# A nanobody interface on bacterial holo-[acyl-carrier-protein] synthase

The nanobody covered two neighbouring surfaces of bacterial holo-[acyl-carrier-protein] synthase: a helical face where arginines surrounded aromatic side chains, and a loop carrying proline, aspartate and leucine. All structures and binding outcomes described here were computed, not measured.

Target sequence: MPVVGVGTDVADVARFARLLERGGQRFLERWFRPTEVEWLNTKKARARHTAAQFAAKEAALKAVRVPDLGPVRWREIEITHGLHGSPGVVVHGSVRELADAAGVSDFHLALWHDDRVATATVVAVSEPARQLP

Starting nanobody: QVQLQESGGGLVQAGGSLRLSCAASGNLSSLIAMGWYRQAPGKERELVAGISRGGRTYYADSVKGRFTISRDNAKNTVYLQMNSLKPEDTAVYYCAVVLDSDSEDDLRELYWGQGTQVTVSS

Computed backbone of the complex, before any changes:
Amino acid sequence: MPVVGVGTDVADVARFARLLERGGQRFLERWFRPTEVEWLNTKKARARHTAAQFAAKEAALKAVRVPDLGPVRWREIEITHGLHGSPGVVVHGSVRELADAAGVSDFHLALWHDDRVATATVVAVSEPARQLP
Amino acid sequence: QVQLQESGGGLVQAGGSLRLSCAASGNLSSLIAMGWYRQAPGKERELVAGISRGGRTYYADSVKGRFTISRDNAKNTVYLQMNSLKPEDTAVYYCAVVLDSDSEDDLRELYWGQGTQVTVSS
Repeated sequence: MPVVGVGTDVADVARFARLLERGGQRFLERWFRPTEVEWLNTKKARARHTAAQFAAKEAALKAVRVPDLGPVRWREIEITHGLHGSPGVVVHGSVRELADAAGVSDFHLALWHDDRVATATVVAVSEPARQLP
Repeated sequence: QVQLQESGGGLVQAGGSLRLSCAASGNLSSLIAMGWYRQAPGKERELVAGISRGGRTYYADSVKGRFTISRDNAKNTVYLQMNSLKPEDTAVYYCAVVLDSDSEDDLRELYWGQGTQVTVSS
């Protein structure tokens, strides 16, 4: 399971509390996919979880080495919650193309957060060299 | 608010070199990256080179091996060393700074300099 890249990010929960207070659903719908918005709207501590989702998107960008100065299509980086609530990363569109070009076949995501900060670490991996199905 | 002061542009013959600089001032506490875009007549503005807060660099394919970006953290200044210049490098070069945004309409906030003209004659 070769590692292609690793990214980490820290997001301020108070920032997202302010952003949600100002923009509400419009803010969420602008930067998150419908599935992500639906999930976030189920959360009691919505600002904390929004900060964590954002940190995860930032960490994923770093793991695939998207330029920090360049434009970011935030909705092309989807943070998922699978069975047992485990977080994951799915990339779409131009971010998928960049990940493919880097040889990335999968992502592993770890999240942590409290009332002040949210952190995320993403490991981008390639498949082992087994080319025959 | 962030202010950007660019310098170092000019006219140079093909094969020559120029060094651009951009000093950033103001509130940079949430700085993500600094760098350079360029815009040739009739073309869209394109990212040329960038350097993150942590020192990670990016170069467009068209400039790799010829341009070098660097940063002086004490002065919040970014430099672009441009070697082996070609006529197709002719453009207005814009310093750019990206910060985290506290606006609900933007997740990142991008600031631009006024631009400095680089002209490479054959």

Residues are numbered sequentially along each chain, not by an antibody scheme. Each mutant was compared with the parent sequence, meaning the best design up to that point. Mutations were always in the nanobody, and the contact partners named belong to the target.

## The helical face and its margins

Asp100→Arg, in CDR3, was predicted to bind more tightly than the starting sequence. The aspartate had formed a salt bridge with Arg15 but lay close to the like-charged Glu58. Arginine still packed against Arg15, now beside a positive charge of its own kind. Relief of the repulsion from Glu58 may have outweighed the lost bridge. The mutation was carried forward.

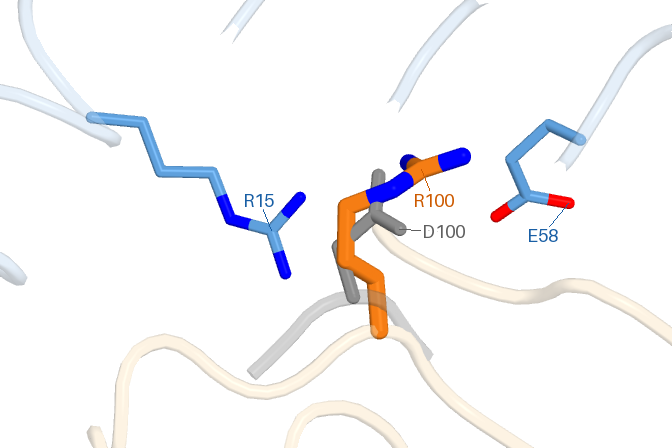
Asp100→Arg beside the target's Arg15 and Glu58, with the old side chain gray, the new one orange and target residues blue. In every panel, a dashed line is a polar contact in that particular model; only those that persist from model to model count as bonds in the text.

Predicted binding was severely impaired in the mutant combining Gly35→Phe in CDR1 with Leu107→Asp in CDR3. Gly35 had just grazed Leu69, while Leu107 had packed among Phe27, Trp31, Phe54 and Trp74. No reliable pose emerged. Burying a carboxylate among aromatic rings is costly, and phenylalanine could have crowded position 35, but the two effects could not be separated.

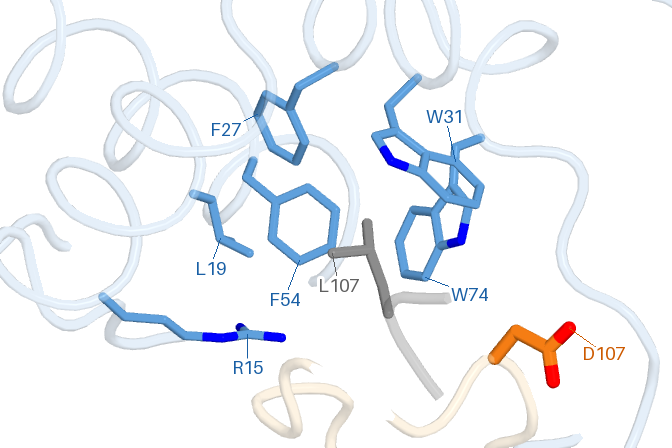
Leu107→Asp, laid onto the earlier pose, among the target's Phe27, Trp31, Phe54 and Trp74.

For Arg56→Trp in CDR2 together with Glu104→Pro in CDR3, the prediction was better binding. Arg56 had hydrogen-bonded to the Lys62 backbone and paired with Asp68, whereas tryptophan rested against Arg65 and Pro67. Proline gave up the glutamate's salt bridges with Arg22 and Arg26, but kept the packing against Arg22, Gly23 and Phe27 and the backbone hydrogen bond to Trp31. It also reached Leu19. Nonpolar packing, and perhaps a stiffer CDR3, may have repaid the lost ion pairs. Both mutations entered the parent sequence.

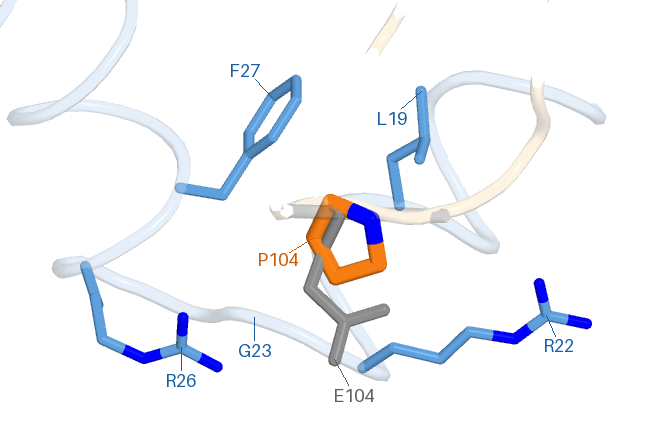
Glu104→Pro near the target's Leu19, Arg22, Gly23, Arg26 and Phe27.

Ser101→Gly, in CDR3, was indistinguishable from the parent sequence in predicted binding and was not kept. Both residues hydrogen-bonded to Arg15 through the backbone, which suggested that the hydroxyl was dispensable. The neighbouring Asp102 lost its salt bridge with Arg15 without evident cost.

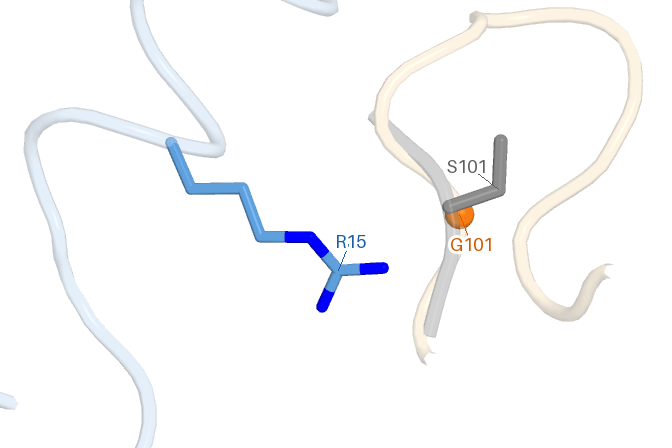
Ser101→Gly beside the target's Arg15.

## Around the target's Glu58 and the Pro67–Leu69 loop

Modelled binding was greatly impaired by Arg108→Tyr in CDR3. The arginine had formed a salt bridge with Glu58, hydrogen-bonded to the Asp68 backbone and packed against Trp74. Tyrosine yielded no dependable pose, presumably because a rigid, neutral ring could not replace a long, flexible cation that linked all three.

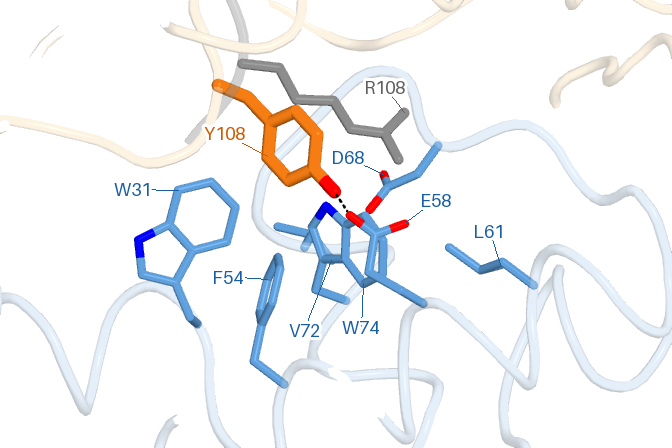
Arg108→Tyr near the target's Glu58, Asp68 and Trp74.

For Gly35→Leu, the computed verdict was far worse binding. This CDR1 glycine lay at the limit of contact with Leu69, and leucine left the complex without a credible pose. The position probably had no room for a large side chain, which could also have contributed to the earlier phenylalanine result.

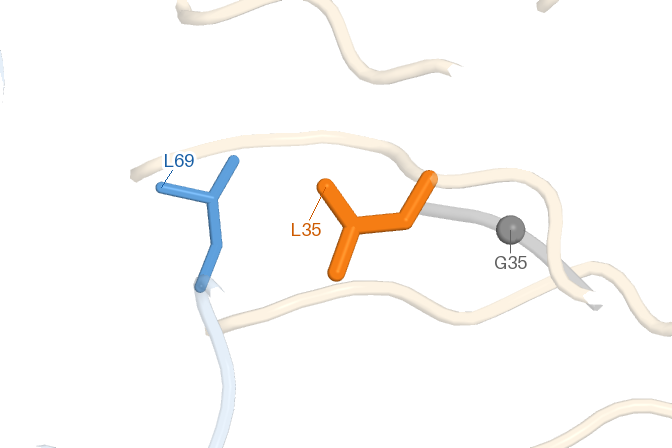
Gly35→Leu beside the target's Leu69.

Tyr58→Asn in CDR2 with Asp102→Glu in CDR3 was expected to bind about as well as the parent sequence, which was retained. Asparagine packed against Pro67 as tyrosine had. Glutamate preserved the salt bridges with Arg15 and Arg18 and the backbone hydrogen bond to Arg22, while the nanobody's Leu107 gained contact with Phe27. Both positions appeared tolerant, although opposing effects could have cancelled.

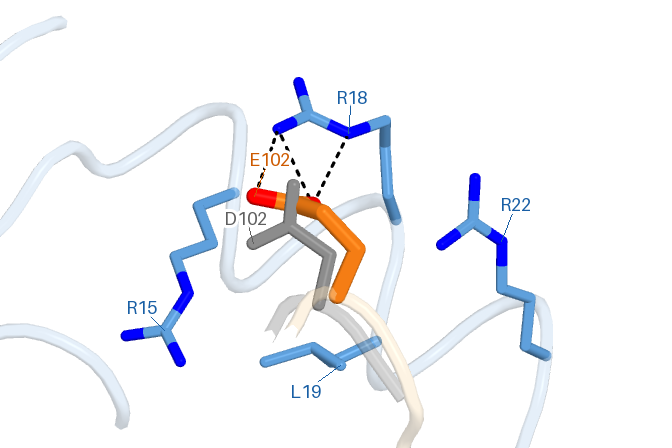
Asp102→Glu near the target's Arg15, Arg18 and Arg22.

The CDR1 pair Ile32→Leu and Gly35→Ala markedly impaired predicted binding. Isoleucine had packed against Asp68, but leucine held no stable contact. Alanine, like glycine, only brushed Leu69. New packing and a salt bridge between the nanobody's Arg108 and Asp68 did not compensate. Either the lost β-branched shape or crowding at position 35 could have been responsible.

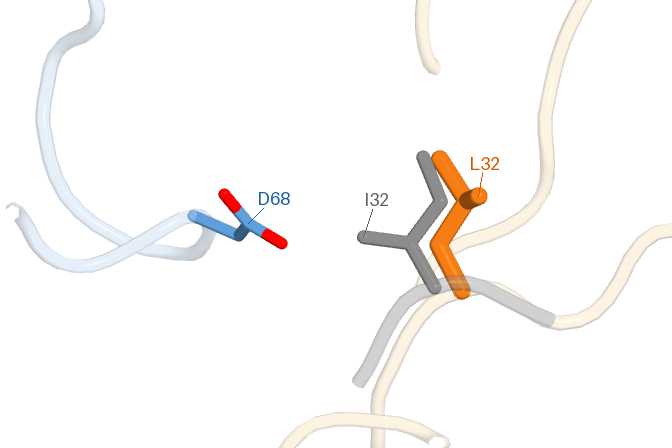
Ile32→Leu beside the target's Asp68.

## CDR3 along the target's arginines

For Asp102→Phe, the prediction was worse binding. The aspartate's salt bridges with Arg15 and Arg18 and its backbone hydrogen bond to Arg22 gave way to a glancing contact with Arg15. The pose shifted: the nanobody's Leu47, Ser52 and Tyr58 found new contacts, while Arg100 left Arg15 and Pro104 left Leu19. Given the apparent tolerance of glutamate, negative charge seemed to hold this part of CDR3 against the arginines.

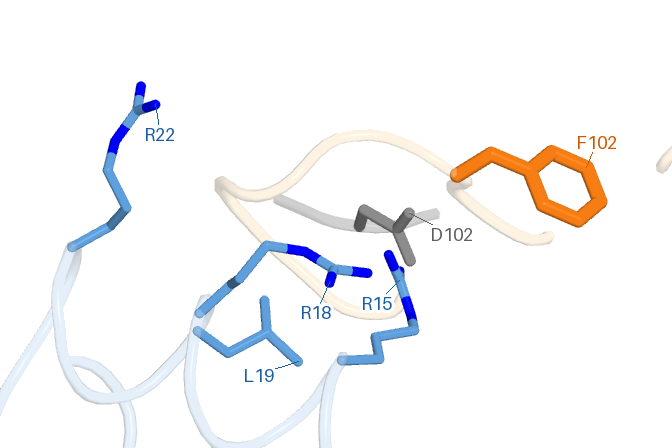
Asp102→Phe near the target's Arg15, Arg18 and Arg22.

Arg100→Lys with Arg108→Trp was predicted to bind far more weakly. The two CDR3 arginines had engaged Arg15 and the Glu58, Asp68 and Trp74 cluster, respectively, and the mutant had no reliable pose. The tyrosine result made a second aromatic residue at position 108 the likelier cause, but lysine at position 100 was never tested alone.

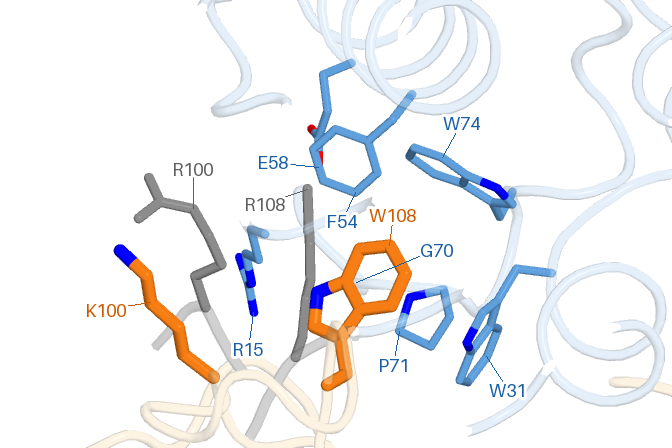
Arg100→Lys and Arg108→Trp near the target's Arg15, Glu58 and Trp74.

Predicted binding was improved by Ser103→Asp in CDR3. Both residues made only marginal contact with Leu19. Elsewhere, the nanobody's Leu107 gained packing against Phe27 and its Ala33 lost contact with Asp68. These changes did not clearly explain the gain, although added negative charge may have suited the arginine-rich surroundings. The mutation joined the parent sequence.

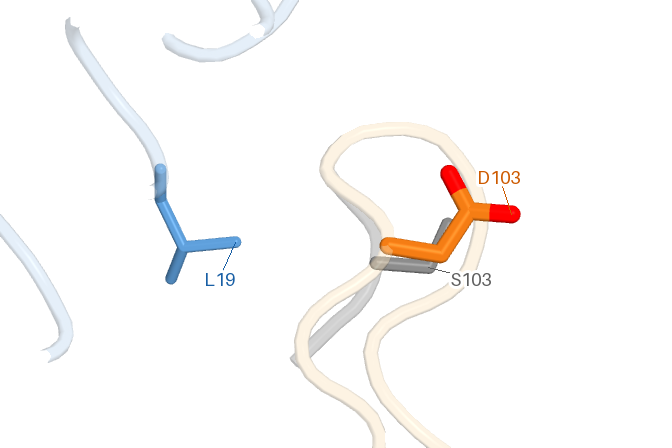
Ser103→Asp beside the target's Leu19.

## Residues facing the target's Pro67 and Leu69

For Tyr58→Pro in CDR2, the computed verdict was worse binding. Proline still packed against Pro67, but the nanobody's Leu107 lost contact with Trp74. Since asparagine had seemed acceptable here, proline's constraint on the backbone was a more plausible cause than loss of the aromatic ring.

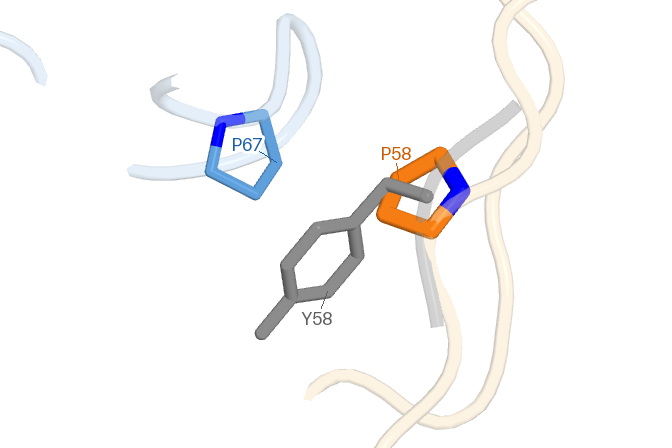
Tyr58→Pro against the target's Pro67.

Ala96→Gly, at the base of CDR3, was predicted to bind more weakly than the parent sequence. Both residues scarcely reached Leu69. The nanobody's Leu107 gained a backbone hydrogen bond to Arg15 but again lost Trp74. Removing the methyl group may have loosened the support for CDR3.

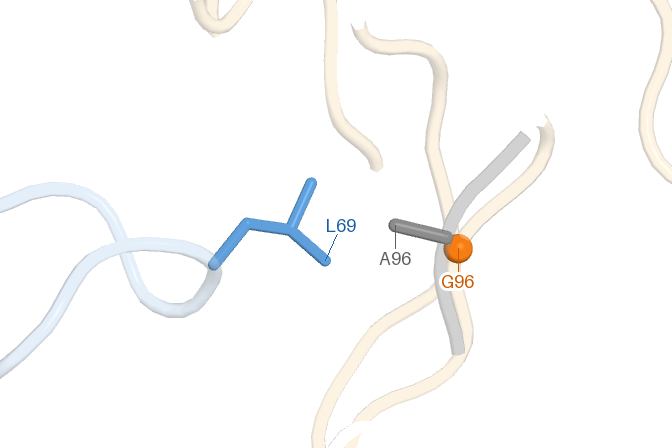
Ala96→Gly near the target's Leu69.

## The helical stretch from the target's Arg15 to Phe27

Modelled binding was severely impaired by the CDR3 reversion Pro104→Glu. Proline had packed against Leu19, Arg22, Gly23 and Phe27 and made a backbone hydrogen bond to Trp31. Glutamate contacted only Arg22, with which it formed a salt bridge. The pose shifted, bringing new CDR2 contacts but separating the nanobody's Arg100 and Asp102 from Arg15. This mutant isolated proline's contribution in the current background and suggested that compact packing mattered more here than charge pairing.

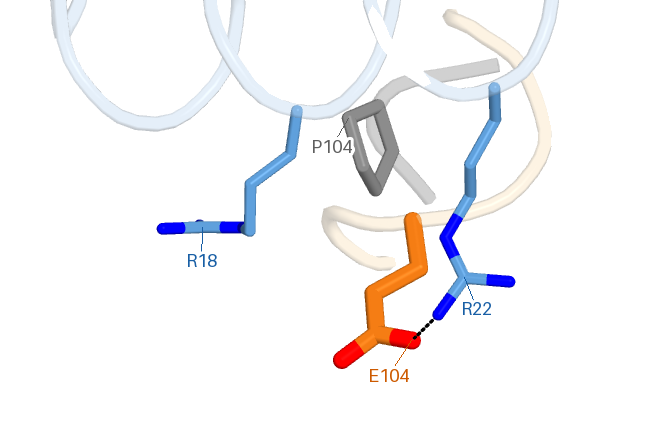
Pro104→Glu near the target's Arg18 and Arg22, with the old binder laid onto the new pose.

For Ser101→Leu in CDR3, the prediction was no real difference, and serine was retained. The backbone hydrogen bond to Arg15 persisted, as it had with glycine. The nanobody's Arg108 exchanged its Glu58 salt bridge for a hydrogen bond to the Gly70 backbone and packing against Val72, suggesting that its value did not rest on that one ion pair.

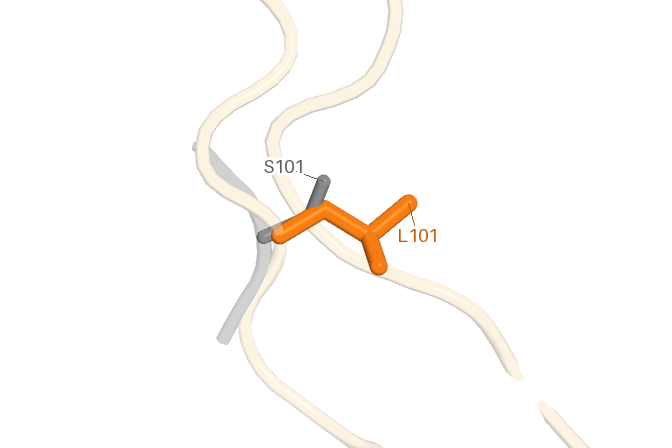
Ser101→Leu, with no target residue close enough to be drawn.

## What the target asked of a binder

The best design carried Arg56→Trp, Asp100→Arg, Ser103→Asp and Glu104→Pro. It had a confidently modelled interface and was predicted to bind far better than the starting nanobody.

Final nanobody: QVQLQESGGGLVQAGGSLRLSCAASGNLSSLIAMGWYRQAPGKERELVAGISRGGWTYYADSVKGRFTISRDNAKNTVYLQMNSLKPEDTAVYYCAVVLRSDDPDDLRELYWGQGTQVTVSS

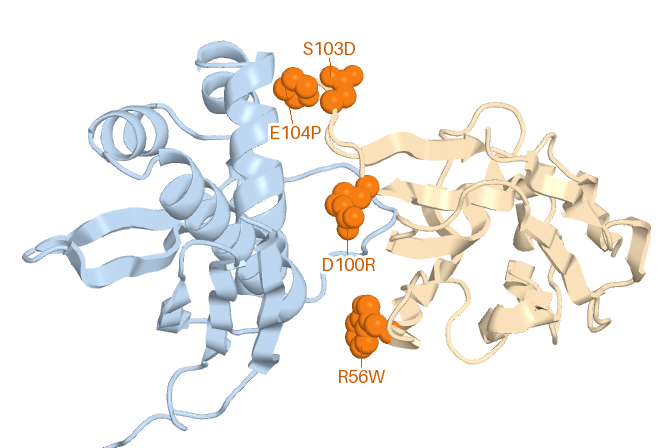
The final complex, with the target pale blue, the binder pale orange and side chains that differ from the start shown as orange spheres.

The predictions favored an interface carried by CDR3, with proline at position 104 against the target's Leu19 and Phe27, and arginine at 108 near its Glu58, Asp68 and Trp74. Leu107 filled the target's aromatic pocket, though it was never mutated alone. Acidic side chains suited positions 102 and 103, and the untested Asp105 paired with Arg26. Position 100 nevertheless favored arginine over aspartate, while 101 accepted glycine, serine or leucine. Along the target's loop, the predictions supported keeping the nanobody's Ile32, Gly35 and Ala96, with the untested Tyr37, Leu47 and Val98 meeting Leu69. The separate contribution of Trp56 remained unknown.

The predictions argued against bulk at position 35, aromatic residues at 102 or 108, proline at 58, glycine at 96 and glutamate at 104, and less conclusively against charge at 107. Even on this arginine-rich surface, they did not favor a salt bridge at every opportunity.